The surface this binder covers belongs to 1-deoxy-D-xylulose-5-phosphate synthase from the Klebsiella/Raoultella group. It takes in a short strand, the loops on either side and an adjoining helix, mixing aromatic and acidic side chains with exposed backbone. The binder is a 78-residue miniprotein with three helices.

Target sequence: MKAPRDEIGNALIALKQKGYPVVAIDSDLASSTRTDQFQALYPEAFFEMGIAEGSAMSFATGQALEGFMPFYVNFAMFVTGTAWTQLRQACYAKANVKLVGSHPGMDDGPDGASHHALEDLALTRVLPGLTVLTPADAEEIAEAFEQAANITGPVYIRVAREPDAGSR

Starting binder sequence: DEEEEERMLELARELARELKRLARRIEDGDPEMMYIKIRIQRKFGNEIRRAEERGEETPEREAEVFEDILEDVREALQ

Predicted starting complex, target first:
Amino acid sequence: MKAPRDEIGNALIALKQKGYPVVAIDSDLASSTRTDQFQALYPEAFFEMGIAEGSAMSFATGQALEGFMPFYVNFAMFVTGTAWTQLRQACYAKANVKLVGSHPGMDDGPDGASHHALEDLALTRVLPGLTVLTPADAEEIAEAFEQAANITGPVYIRVAREPDAGSR
Amino acid sequence: DEEEEERMLELARELARELKRLARRIEDGDPEMMYIKIRIQRKFGNEIRRAEERGEETPEREAEVFEDILEDVREALQ
């Protein structure tokens, strides 16, 4: 049984091998989001930006505007919450940036997971021009990343933390 | 305010162009460029983290960090 996050690195590698100008951007979570697999093969196309989510988003937007296909991979709450202002700017710029939100519904707040389970989807769906992809399980991750690569413009890919629903 | 955000995006674009040149040097077999990339990347993260710790997370401060990093990349590529 595969966890959806375990396929992020594989999807990035596959796109890079197909010739897409993939750049992977991380915020101190490479082992958790499994972008460390991409880093091992393509270290020149991997950027560790640390816990500076807004600046990492701005960096990614610059990459996209200059013809790269950046995938900024972080926990959904940081992509859609902490970096919100920069995400809005990327969408207004119509940048070809790909945002991967892992561990959706994870929240440090006191209200618990069920209240915030869909927060990232609500936040991303109000942004004009942002395409939202929600692969249902690990098997759909490669297809979602390929869809994102063939969409010109900003795309948010929601990647669940848990193995697919059949593994309760 | 808006002018500083536009300036910061232009700096990010300039940095992307120079990092593309650095990456090409790495692909062409210049191993020193990989070490330079790693050092510049660490400096980038450290400067942003330091600004956050001091409560100086402003578009102006971000632009200054991007400017400093851009200068470093350009010097390394000479």

All structures and binding outcomes here come from computation, not measurement. Substitutions always refer to the binder, and each candidate is made from and compared with the incumbent, the best design so far.

Does p.Lys37Phe favour or disfavour binding? Lys37, in helix 2, hydrogen-bonds to the backbone of target Pro43 and Phe46 and lies against target Glu44 and Phe47.

Result: It is predicted to disfavour binding, so the starting design stays. The ring still meets target Glu44 and Phe47 but cannot donate hydrogen bonds, a plausible cost in this setting.

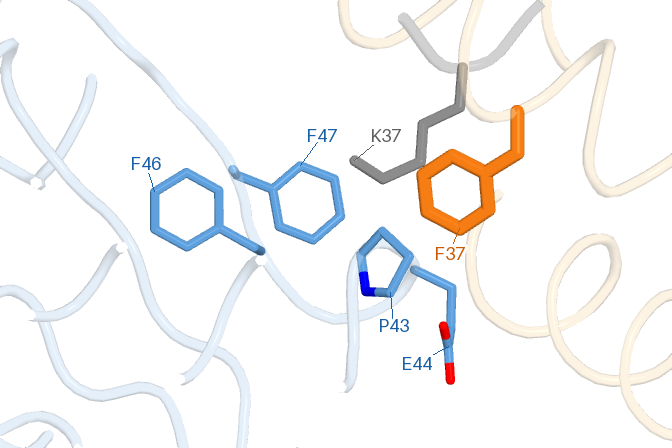
Position 37 with p.Lys37Phe, the old side chain gray, the new one orange, and target Pro43, Glu44, Phe46 and Phe47 blue. The close-ups each come from a single predicted structure, whose polar contacts are dashed; the text follows the consensus of the predictions, so the two can differ.

If we introduce p.Glu5Leu, should we expect improvement? Glu5, in helix 1, only grazes target Gln89.

Result: No, expect no meaningful change. Leucine reaches target Thr85, but this peripheral contact apparently adds little alone, and it is not kept.

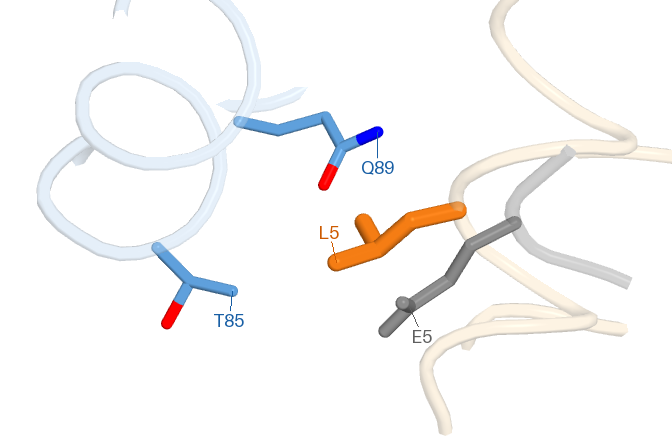
The p.Glu5Leu substitution beside target Thr85 and Gln89.

Is binding impaired by p.Glu5Leu + p.Lys37Phe + p.Glu52Val? Glu5 and Lys37 start with the contacts just described, while Glu52, in helix 2, hardly reaches target Ile51.

Result: Not at all; predicted binding is enhanced, and this candidate becomes the incumbent. Leu5 lies against target Thr85, Gln86 and Gln89, with a backbone hydrogen bond to the last. Phe37 meets target Glu44 and Phe47, and Val52 gives target Ile51 a nonpolar partner. Neither of the first two substitutions helps alone, so valine or the combination may be responsible.

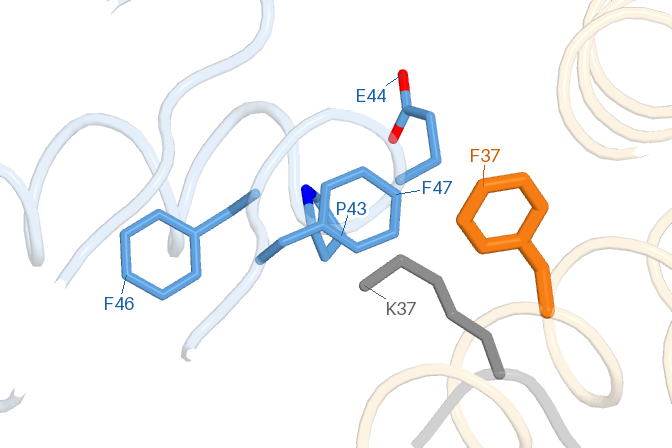
The p.Lys37Phe substitution with target Pro43, Glu44, Phe46 and Phe47.

Is there any binding penalty from p.Gln41Met? Gln41, in helix 2, hydrogen-bonds to the backbone of target Pro43 and Phe46 and touches target Glu44 and Phe47.

Result: Yes, a penalty is predicted, and the incumbent stands. Methionine retains only target Phe47, while binder Leu5 loses target Gln86 and Gln89. Giving up the amide's hydrogen bonds may matter in this particular arrangement.

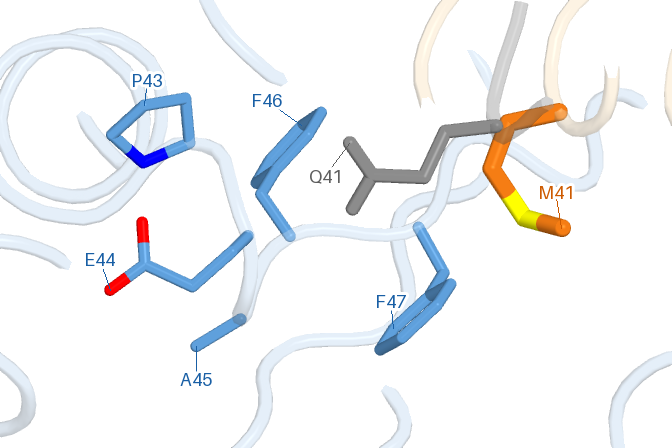
The p.Gln41Met substitution alongside target residues Pro43 through Phe47.

Gain, loss or no change from p.Glu6Tyr + p.Arg17His + p.Leu19Phe? In helix 1, Glu6 skims target Gln89, Arg17 forms a salt bridge with target Glu66, and Leu19 nestles against target Phe47 and Phe59.

Result: A large predicted loss, so none is kept. Tyr6 remains marginal, His17 trades the salt bridge for a hydrogen bond, and Phe19 touches the same aromatic residues. A ring might crowd the space that leucine fills, but the blame cannot be assigned to one substitution.

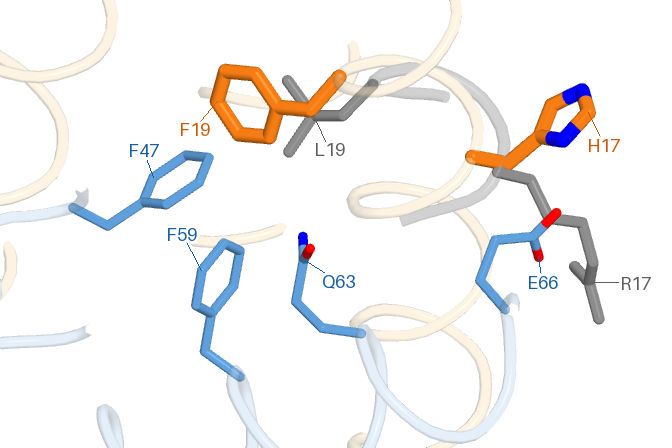
The p.Leu19Phe and p.Arg17His substitutions with target Phe47, Phe59, Gln63 and Glu66.

What is the expected outcome of p.Ile48Leu relative to the incumbent? Ile48, in helix 2, rests against target Met49.

Result: Binding is likely to be greatly improved, making this the new incumbent. Leucine keeps target Met49 and also reaches target Ala52 and Ser55, while binder Val52 picks up target Ala52. Leucine branches farther from the backbone than isoleucine, which probably fits this shallow patch better and also suits a helix.

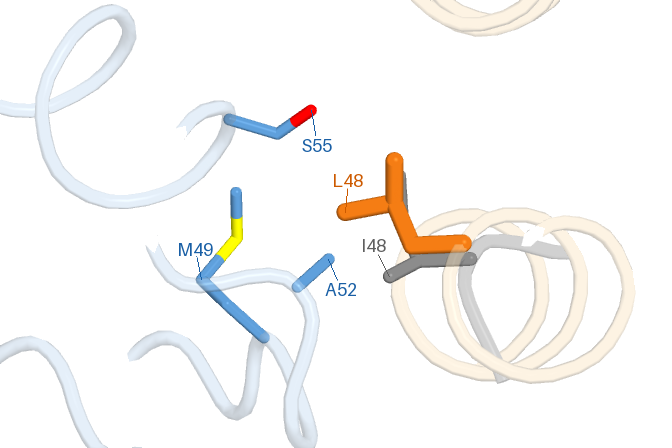
The p.Ile48Leu substitution with target Met49, Ala52 and Ser55.

Does p.Gly45Lys + p.Glu62Gln favour or disfavour binding? Gly45, in helix 2, scarcely contacts target Glu48, and Glu62, in helix 3, hydrogen-bonds to target Ser55.

Result: The pair is predicted to favour binding and is carried forward. Lys45 stretches along target Glu48 and Gly50 and forms a salt bridge with target Asp28, which binder Arg49 gives up. Gln62 preserves the bond to target Ser55. Both make the binder less negative, which may suit this acidic surface, though their contributions are not separated.

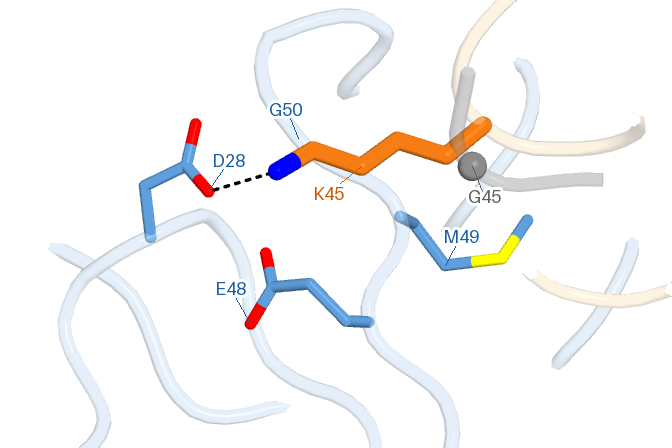
The p.Gly45Lys substitution with target Asp28, Glu48, Met49 and Gly50.

Should we expect p.Ala16Gln to improve the binder? Ala16, in helix 1, sits against target Gln63 and Glu66.

Result: No, expect a decline; alanine stays. Glutamine adds a hydrogen bond to target Gln63 and contact with target Phe68, so the contacts do not explain the decline. Perhaps a long polar side chain is costly to fit where the helices approach closely.

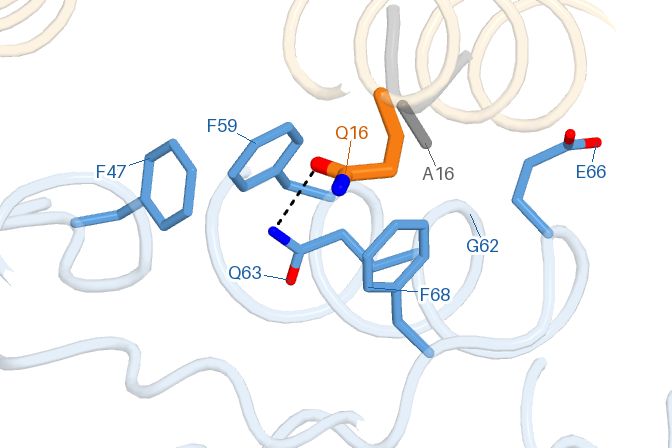
The p.Ala16Gln substitution among target Phe47, Phe59, Gly62, Gln63, Glu66 and Phe68.

Does p.Met33Ala + p.Met34Leu impair binding? In helix 2, Met33 has no lasting target contact, and Met34 touches target Pro43.

Result: No, predicted binding is preserved, and the incumbent remains. Ala33 is also clear of the target, and Leu34 seems to offer target Pro43 an equivalent nonpolar surface.

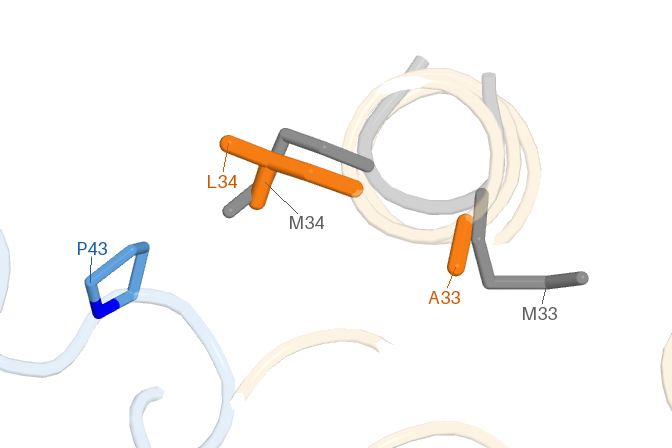
The p.Met34Leu and p.Met33Ala substitutions with target Pro43.

Any binding penalty from p.Thr58Asn? Thr58 lies in a binder loop without a persistent target partner.

Result: None is predicted, and no bonus either, so threonine stays. Asparagine likewise finds no partner, probably leaving the interface undisturbed.

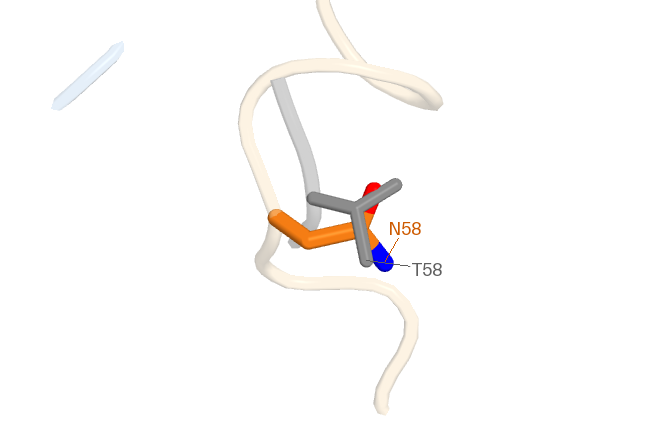
The p.Thr58Asn substitution, with no target residue near enough to draw.

Does p.Arg17His + p.Glu27Leu + p.Phe44Met bring a gain, a loss or no change? Arg17 forms its salt bridge with target Glu66, Glu27 in helix 1 lies against the like-charged target Glu44, and Phe44 in helix 2 contacts target Met49 and Phe59.

Result: No change is predicted, and the set is not adopted. His17 hydrogen-bonds to target Glu66, Leu27 touches target Glu44 without the charge repulsion, and Met44 keeps the ring's partners. Effects may cancel, but histidine's tolerance here points suspicion for the earlier large loss toward Phe19 or Tyr6.

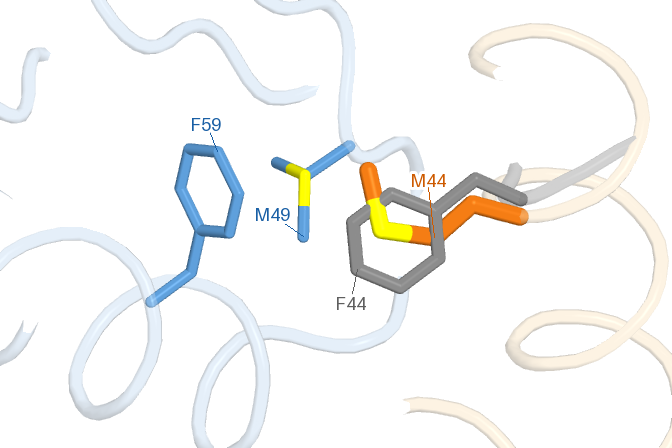
The p.Phe44Met substitution with target Met49 and Phe59.

How should p.Met34Leu alone compare with the incumbent? Met34 leans on target Pro43.

Result: Binding is likely comparable, and methionine stays. Leucine maintains the contact, suggesting that either nonpolar side chain serves.

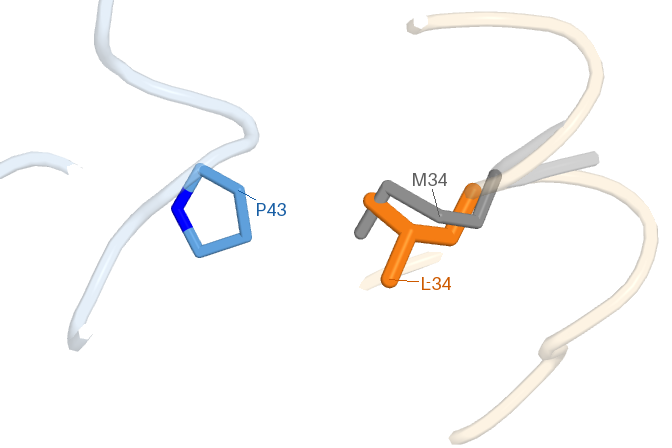
The p.Met34Leu substitution next to target Pro43.

Does p.Phe37Lys + p.Lys45Gly favour or disfavour binding? Phe37 covers target Glu44 and Phe47, while Lys45 pairs with target Asp28 and runs along target Glu48 and Gly50.

Result: It is predicted to do neither, leaving the incumbent in place. Lys37 hydrogen-bonds to the backbone of target Glu44, and Gly45 gives up the salt bridge. The two reversions may offset each other, or neither residue may matter much in this setting.

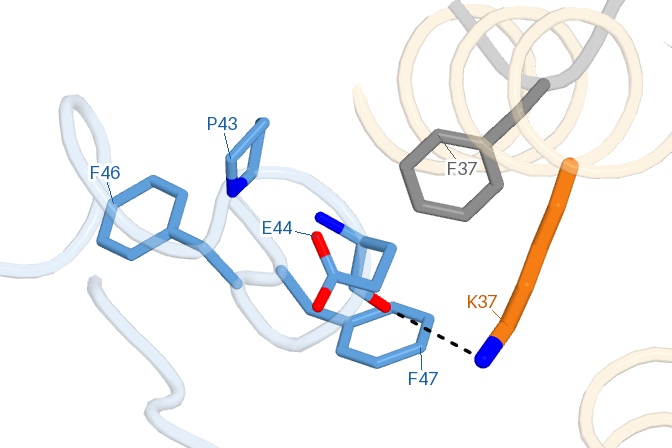
The p.Phe37Lys substitution with target Pro43, Glu44, Phe46 and Phe47.

If we introduce p.Gln41Met into this incumbent, should we expect improvement? Gln41 now hydrogen-bonds to the backbone of target Phe46 and Glu48 and touches target Phe47.

Result: No, expect no meaningful change; glutamine stays. Methionine again retains only target Phe47, this time without a predicted penalty. The value of those hydrogen bonds seems to depend on the surrounding design.

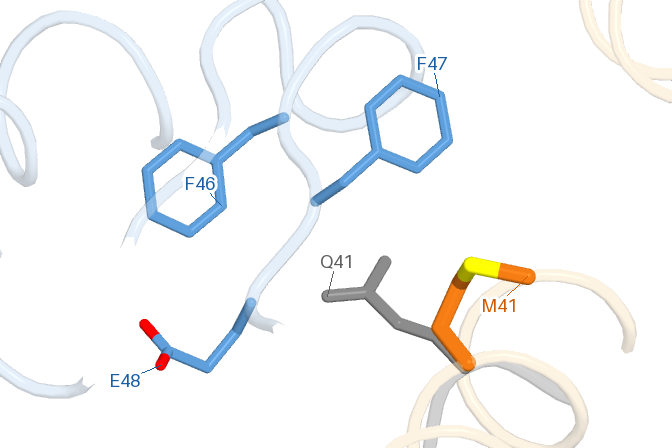
The p.Gln41Met substitution with target Phe46, Phe47 and Glu48.

Is binding impaired by p.Glu47Lys? Binder Glu47, in helix 2, makes no sustained contact with the target.

Result: No, it is predicted to be preserved, and the incumbent holds. Lysine makes no sustained contact either, so the reversed charge is probably too remote to matter.

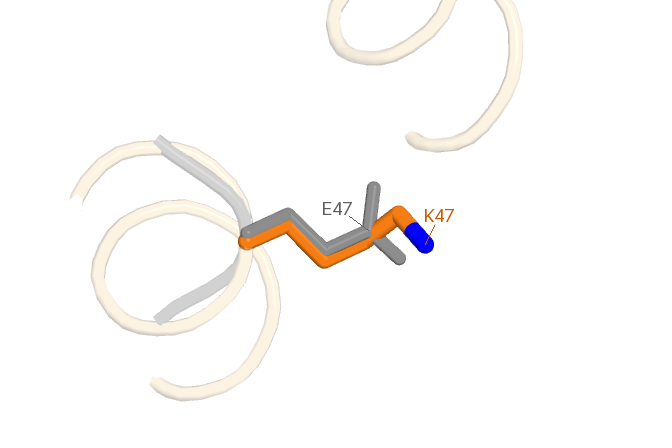
The p.Glu47Lys substitution, with no target residue within drawing range.

The best design overall carries p.Glu5Leu + p.Lys37Phe + p.Gly45Lys + p.Ile48Leu + p.Glu52Val + p.Glu62Gln. It is predicted to bind far better than the start, with a confidently modelled interface.

Final binder sequence: DEEELERMLELARELARELKRLARRIEDGDPEMMYIFIRIQRKFKNELRRAVERGEETPERQAEVFEDILEDVREALQ

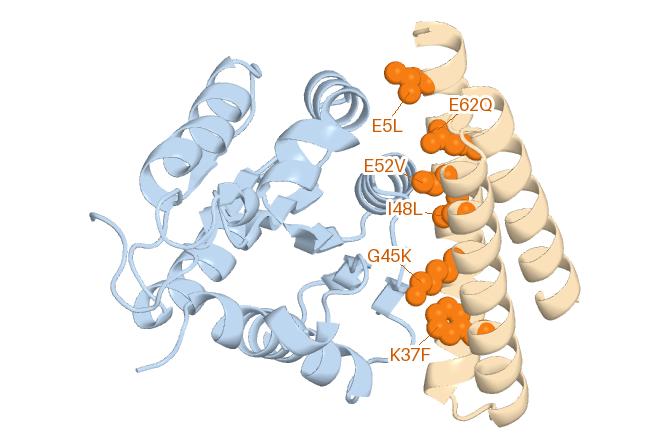
The final complex, with the target pale blue, the binder pale orange and side chains that differ from the start as orange spheres.

What does this target want from a binder? The predictions favour a well-fitted nonpolar centre. The clearest preference is leucine at binder position 48, against target Met49, Ala52 and Ser55, with Val52 nearby meeting target Ile51. Binder Leu15, Leu19, Phe37, Phe44 and Phe66 cover the aromatic patch of target Phe47 and Phe59, and small Ala16 suits the approach to target Gln63.

Around that centre, the favoured design sets Arg13 and Arg17 against target Glu66, Lys45 against target Asp28, Gln41 along the target's strand backbone and Gln62 at target Ser55, although not all of these appear essential. Binder position 34 accepts methionine or leucine, and the changes tried at 33, 47 and 58 make little difference.

The predictions argue against glutamine at binder position 16, against combining Tyr6, His17 and Phe19, and against removing backbone hydrogen bonds at 37 or 41 without checking the context. Added contacts alone do not ensure better predicted binding.